# Side-chain replacements in a minibinder against a Streptomyces carrier domain-containing protein

The target is a carrier domain-containing protein from Streptomyces.

Target sequence: MHTKQLTDTIIAFWERATGEDGLTPEDNFFDLGGDSLTAATILALVQREYGLEAELSLIFDNPTVEEFVESLDEKLTTAPHQGADV

Starting binder sequence: PSLLQQIGEINERALQNPSDDELYDLLDEVYELMANMSPEDEIPRFIASQLAKKIRRILAERKAARQQ

Predicted complex (target, then binder):
Amino acid sequence: MHTKQLTDTIIAFWERATGEDGLTPEDNFFDLGGDSLTAATILALVQREYGLEAELSLIFDNPTVEEFVESLDEKLTTAPHQGADV
Amino acid sequence: PSLLQQIGEINERALQNPSDDELYDLLDEVYELMANMSPEDEIPRFIASQLAKKIRRILAERKAARQQ
């Protein structure tokens, strides 16, 4: 359920940033015409929602929705909160 | 917040179908951000310039639609 909620949220972010609708987990960032501005926008939305600051490479190296979600989920489960906060 | 984060947040607001006045305000924000960048900020400056170009294109398209 957590992965499905994350996927739905990320699809919404990608739709807002690219201007496309009806995206699926198999859609590819570059096939949608994504560029560095699109990537910056998606990452800004991720930062606002989850507090995770990520580099452009996160999306460029994981260019499908499902790849991006998988990598993002991994980072969120190893978030900076481990051992740093009560 | 990082320059990349600030640029992305401005673009997100530009994508929410704002008024022309709001688009001019966003464009001013982009130019102010670019004016305060260091010479080392080549990548953020390029991305910000793309954002400014996009906002100007939107305004130009809206002006053309009103005239035709």

All structures here are modelled, and every statement about binding is a prediction drawn from those models, not a measurement.

## Step 1: I7→Y

The binder replacement I7→Y is expected to hurt binding relative to the starting design, which serves as the reference. I7, in helix 1, only grazes target L37. The tyrosine variant has no reliable bound model, so contacts cannot explain the result.

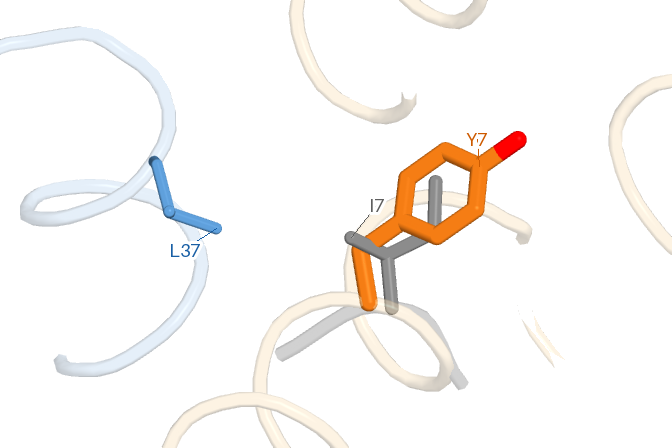
I7→Y beside target L37, with the old side chain in gray, the new one in orange and the target residue in blue. Here and below, any dashes link polar atoms that lie close in one sampled model; the description keeps to bonds found in a majority of the models.

## Step 2: L4→W/L15→M

Computed binding goes down with L4→W/L15→M. In the reference, these helix 1 leucines rest against target L56 and A17, respectively. The variant cannot be placed with confidence. Tryptophan may be too bulky or methionine too flexible, but their effects cannot be separated.

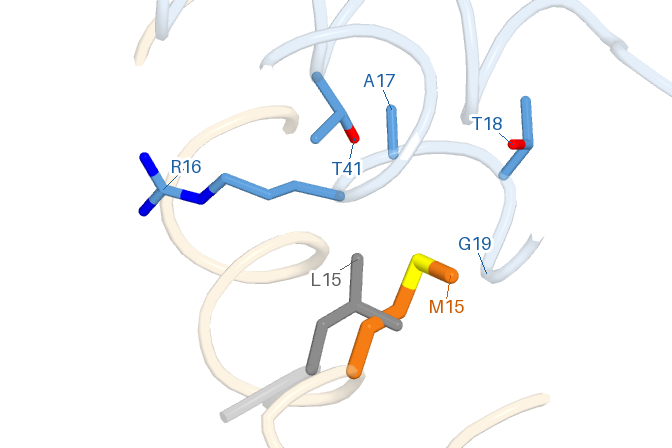
L15→M with target R16, A17, T18, G19 and T41.

## Step 3: L4→R

L4→R is predicted to be deleterious. Leucine offers target L56 a nonpolar partner, whereas arginine would bring a charge to the same spot. That mismatch is a plausible cause, although the variant's binding geometry is uncertain.

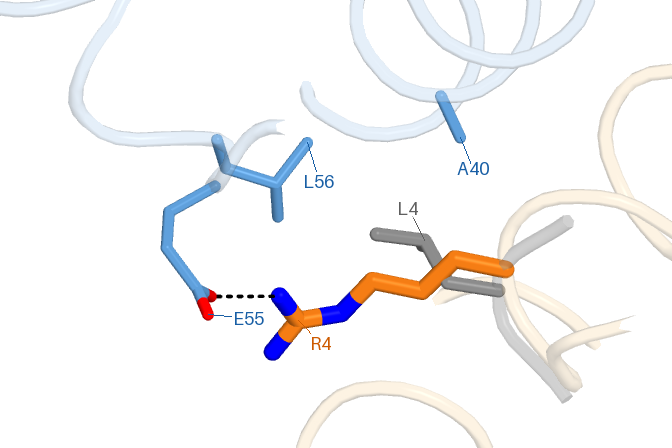
L4→R with target A40, E55 and L56.

## Step 4: Q50→Y

With Q50→Y, computed binding falls. Binder Q50, in helix 3, makes only glancing contact with target L37. An aromatic ring could in principle cover a leucine, but no dependable complex emerges, and the cause of the decline is unclear.

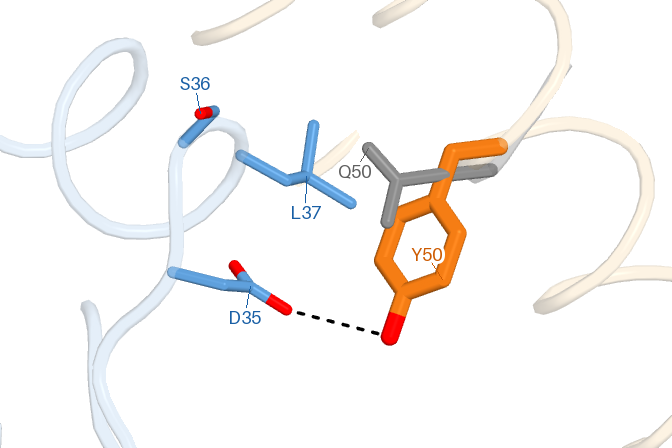
Q50→Y with target D35, S36 and L37.

## Step 5: L51→I

The replacement L51→I is expected to hurt. Binder L51 packs from helix 3 onto target L37, while the variant finds no convincing placement. Isoleucine is equally large and similarly nonpolar but branches nearer the backbone, which suggests that shape matters here.

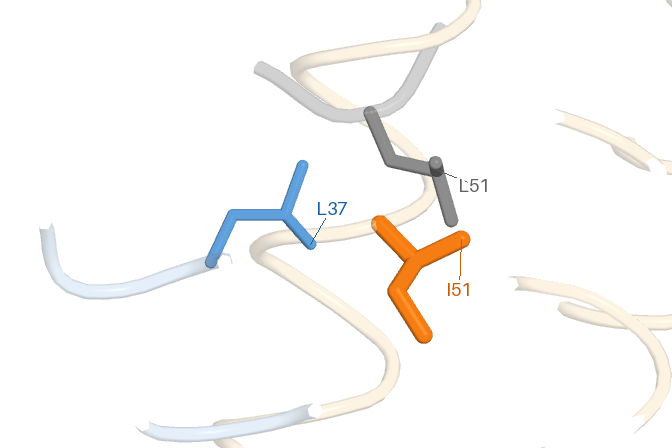
L51→I beside target L37.

## Step 6: G8→S/E12→P

The pair G8→S/E12→P is predicted to be deleterious. In helix 1, G8 skims target A40, T41 and A44, while binder E12 forms a salt bridge with target R16 and lies against T41 and L45. The variant's contacts are uncertain. Proline removes the charge and tends to break helices, and serine may crowd a close approach, so either could be responsible.

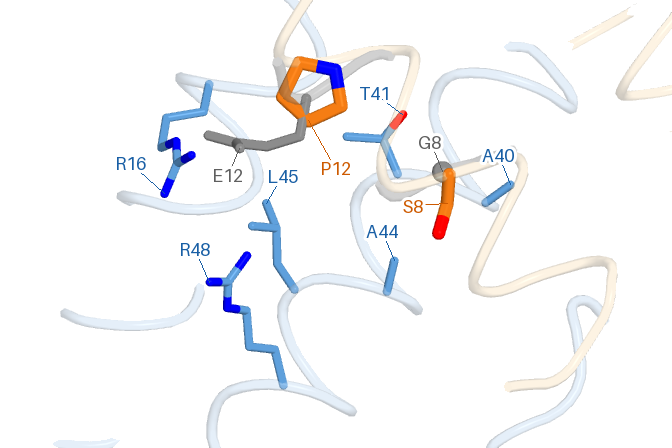
G8→S/E12→P with target R16, A40, T41, A44, L45 and R48.

## Step 7: L4→I

Computed binding goes up sharply with L4→I, and this design becomes the reference. Isoleucine keeps leucine's contact with target L56 and adds one with A40. Nearby, binder P1 now meets target Q47, and binder S2 and Q5 gain hydrogen bonds to the target backbone at A54 and L43, respectively. The β-branched side chain probably fits this nonpolar patch better and lets the binder's N-terminus settle against the target.

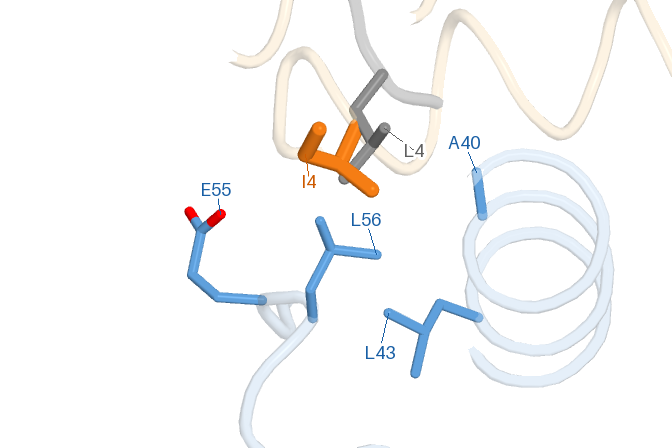
L4→I with target A40, L43, E55 and L56.

## Step 8: E12→D

E12→D is predicted to be strongly deleterious. In the new reference, binder E12 forms salt bridges with target R16 and R48 while lying across T41 and L45. The variant gives no trustworthy complex. Aspartate keeps the charge but is one methylene shorter, so it may fail to reach the arginines.

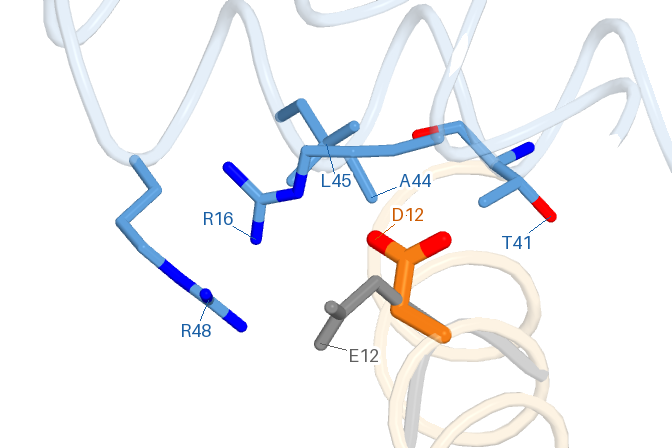
E12→D laid onto the earlier design's pose, with target R16, T41, A44, L45 and R48.

## Step 9: N11→L

Computed binding drops steeply with N11→L. Binder N11, in helix 1, leans on target L37 and hydrogen-bonds to T41. Leucine is similar in size, but its side chain cannot make that bond. This is a likely cost, though the variant has no reliable model to confirm it.

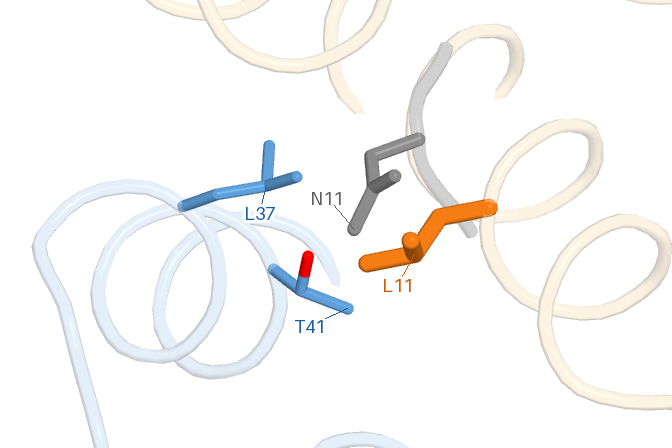
N11→L with target L37 and T41.

## Step 10: R66→A

R66→A is expected to hurt. The position lies near the end of binder helix 3, where neither arginine nor alanine makes lasting contact with the target. The interface contacts therefore offer no explanation.

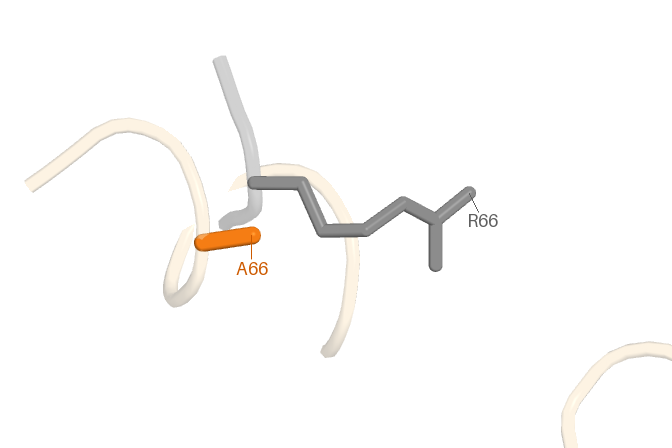
R66→A, with no target residue close enough to be drawn.

## Step 11: S2→I

For S2→I, the prediction is a large loss of binding. Serine, in the binder's N-terminal loop, hydrogen-bonds to the backbone of target A54, whereas isoleucine finds no stable partner. Binder P1 also leaves target Q47, and binder Q5 loses its packing and backbone hydrogen bond with target L43. A small polar residue seems better able to hold this end in place.

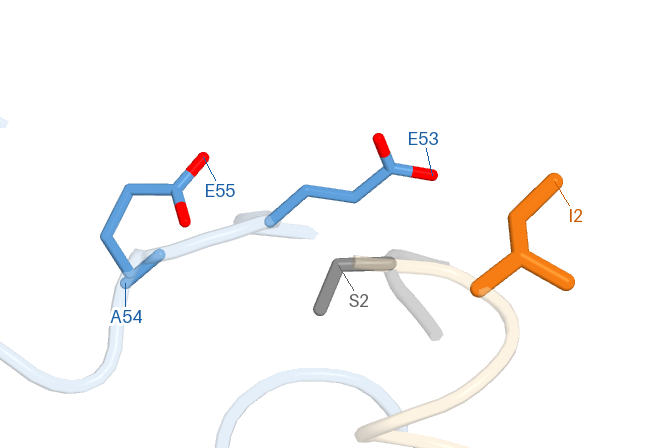
S2→I with target E53, A54 and E55.

## Step 12: I4→T

I4→T is expected to hurt considerably. Threonine still touches target A40 and L56, but binder S2 and Q5 lose their hydrogen bonds to the backbone of target A54, and Q5 no longer rests on target E53. Since threonine is also β-branched, branching alone appears insufficient: the patch probably needs isoleucine's larger, fully nonpolar surface as well.

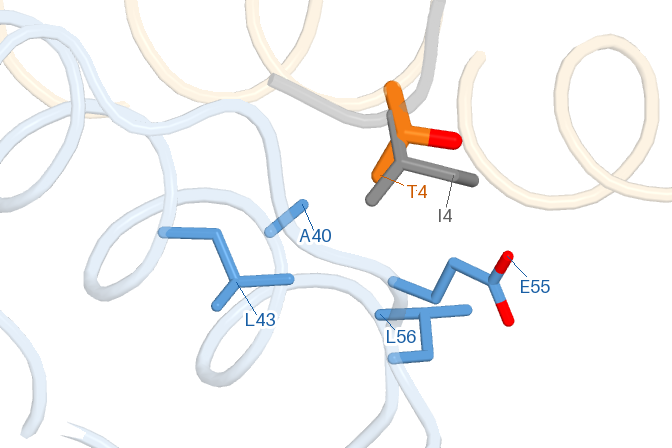
I4→T with target A40, L43, E55 and L56.

## Step 13: Q5→G

With Q5→G, computed binding goes down markedly. From helix 1, glutamine hydrogen-bonds to the target backbone at L43, L52 and A54 and packs against L43, A44, Q47, E53 and A54. Glycine merely brushes A44. Binder P1 loses target Q47, and binder S2 trades its bond to target A54 for one to E53. Removing the side chain probably leaves this surface uncovered and may also loosen the helix.

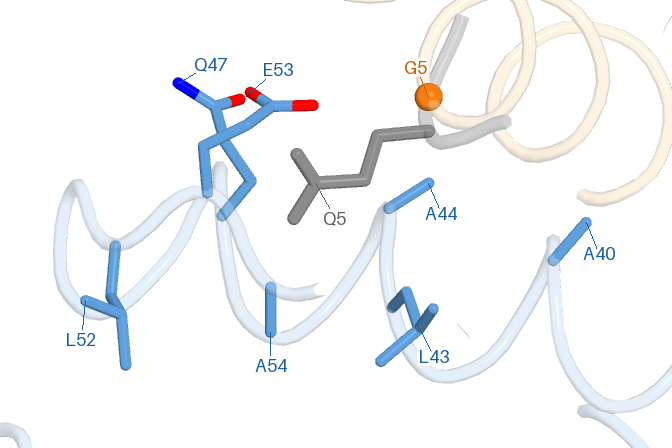
Q5→G with target A40, L43, A44, Q47, L52, E53 and A54.

## Step 14: E12→T

The replacement E12→T is predicted to be highly deleterious. Threonine retains contact with target L45 but gives up T41 and the salt bridges to R16 and R48. Binder P1, S2 and Q5 also lose contacts with target Q47, A54 and A44, respectively. Together with the aspartate result, this suggests that position 12 needs both charge and reach.

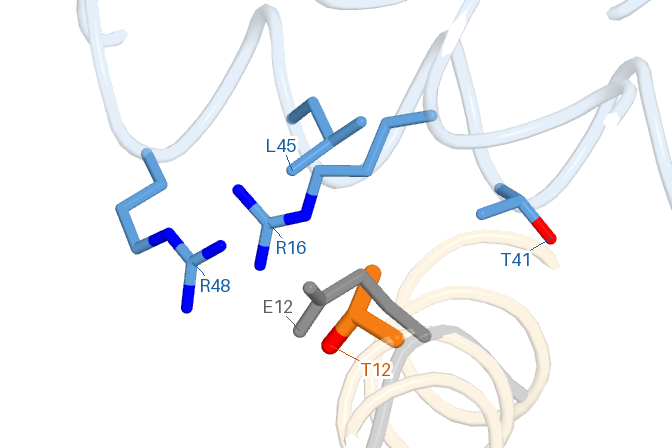
E12→T with target R16, T41, L45 and R48.

## Step 15: I7→Y

I7→Y, now made in the design carrying I4, is expected to hurt greatly. Isoleucine lightly touches target L37, while tyrosine makes no persistent contact. Binder P1 parts from target Q47, and binder S2 and Q5 lose their bonds to the target backbone at A54 and L43. The ring may shift how helix 1 sits without adding anything in return.

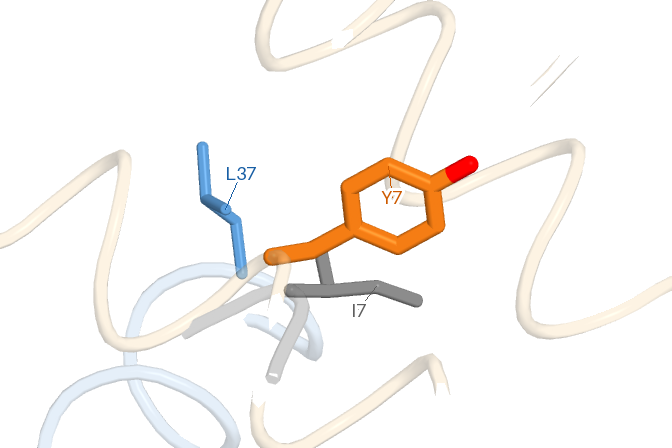
I7→Y beside target L37.

## Step 16: Q5→E/G8→A

Computed binding falls a long way with Q5→E/G8→A, and the variant has no well-defined bound position. Glutamate lacks the amide with which binder Q5 can donate hydrogen bonds to the target backbone, and it would put negative charge near target E53. Alanine adds a methyl where binder G8 approaches target A40, T41 and A44. Either replacement, or both, could account for the loss.

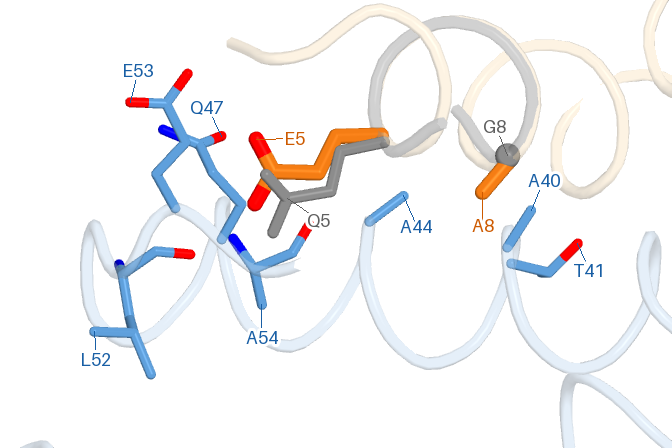
Q5→E/G8→A laid onto the earlier design's pose, with target A40, T41, A44, Q47, L52, E53 and A54.

## Step 17: I4→L/D25→N

I4→L/D25→N is predicted to be strongly deleterious. Leucine keeps target L56 but loses A40, and the N-terminal contacts gained in step 7 disappear, although binder S2 picks up a hydrogen bond to target E53. Binder position 25, in helix 2, has no lasting target contact in either form. Given step 7, the return to leucine is the likelier cause, but D25→N is not tested alone.

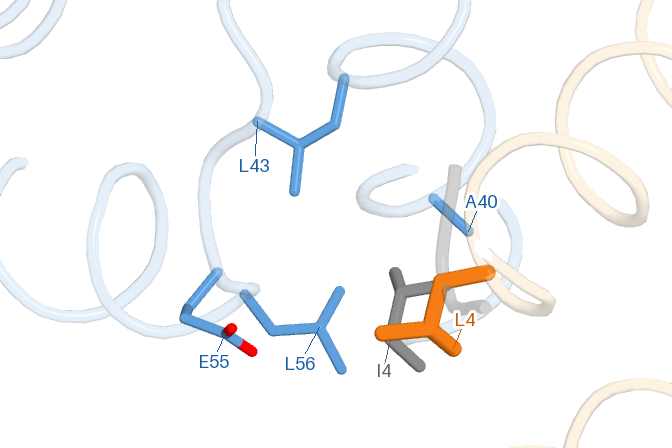
I4→L with target A40, L43, E55 and L56.

## Step 18: Q5→T

Q5→T is expected to help, and it joins I4 in the reference. Threonine gives up glutamine's hydrogen bonds to the target backbone, stays against A44 and Q47, and hydrogen-bonds to E53. Binder S2 also switches from target A54 to E53, while binder P1 loses target Q47. The earlier network is thus replaceable, perhaps because small hydroxyl-bearing residues engage E53 while preserving close packing.

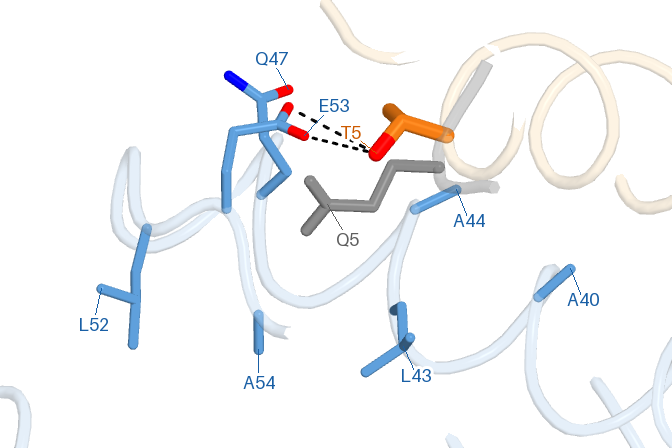
Q5→T with target A40, L43, A44, Q47, L52, E53 and A54.

## Step 19: P1→S/E9→A

P1→S/E9→A is predicted to be beneficial, and both replacements are kept. At the binder's N-terminus, serine only grazes target E53, as proline does. In helix 1, E9 brushes target A44, Q47 and R48, and alanine brushes only A44. Binder T5 shifts its packing from target Q47 to L43. Alanine may favor the helix or serine may free the terminus, but these small contact changes do not single out either replacement.

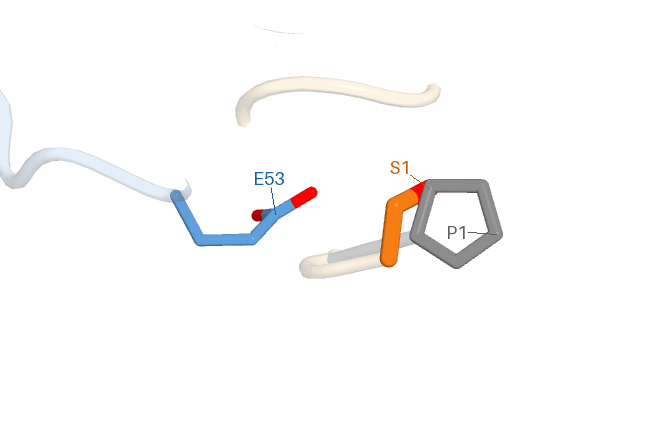
P1→S beside target E53.

## The design with P1→S/L4→I/Q5→T/E9→A

The best design carries P1→S/L4→I/Q5→T/E9→A. Its predicted binding is far better than that of the starting design, and its interface is modelled with confidence.

Final binder sequence: SSLITQIGAINERALQNPSDDELYDLLDEVYELMANMSPEDEIPRFIASQLAKKIRRILAERKAARQQ

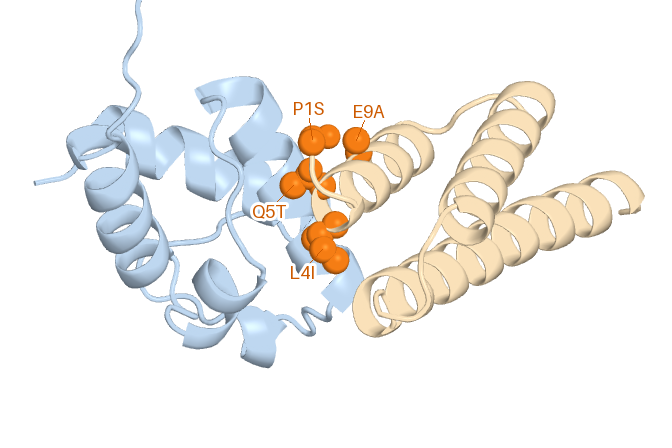
The whole final complex, with the target in pale blue, the binder in pale orange and the side chains that differ from the start as orange spheres.

## What the target wants from a binder

The predictions favor an interface carried by binder positions 2, 4, 5, 11 and 12, supported by 47 and 51 in helix 3. For nonpolar packing, they favor isoleucine at position 4 against target A40 and L56, with binder I47 on target S36 and L37, and binder L51 also on L37.

Among polar contacts, they favor serine at position 2 and threonine at position 5, both hydrogen-bonded to target E53, with the threonine also covering L43 and A44. Asparagine at position 11 supplies a hydrogen bond to target T41, and glutamate at position 12 has the length and charge to bridge target R16 and R48.

The predictions argue against leucine, threonine or arginine at position 4, aspartate or threonine at 12, glycine at 5, and the nonpolar replacements tried at 2 and 11. They also disfavor tyrosine at the peripheral positions 7 and 50, isoleucine at 51 and, for no evident reason, alanine at 66. Keeping binder G8 is prudent, although it is only ever replaced alongside another residue. Even a conservative exchange deserves care, since moving one branch or removing one methylene can change computed binding greatly.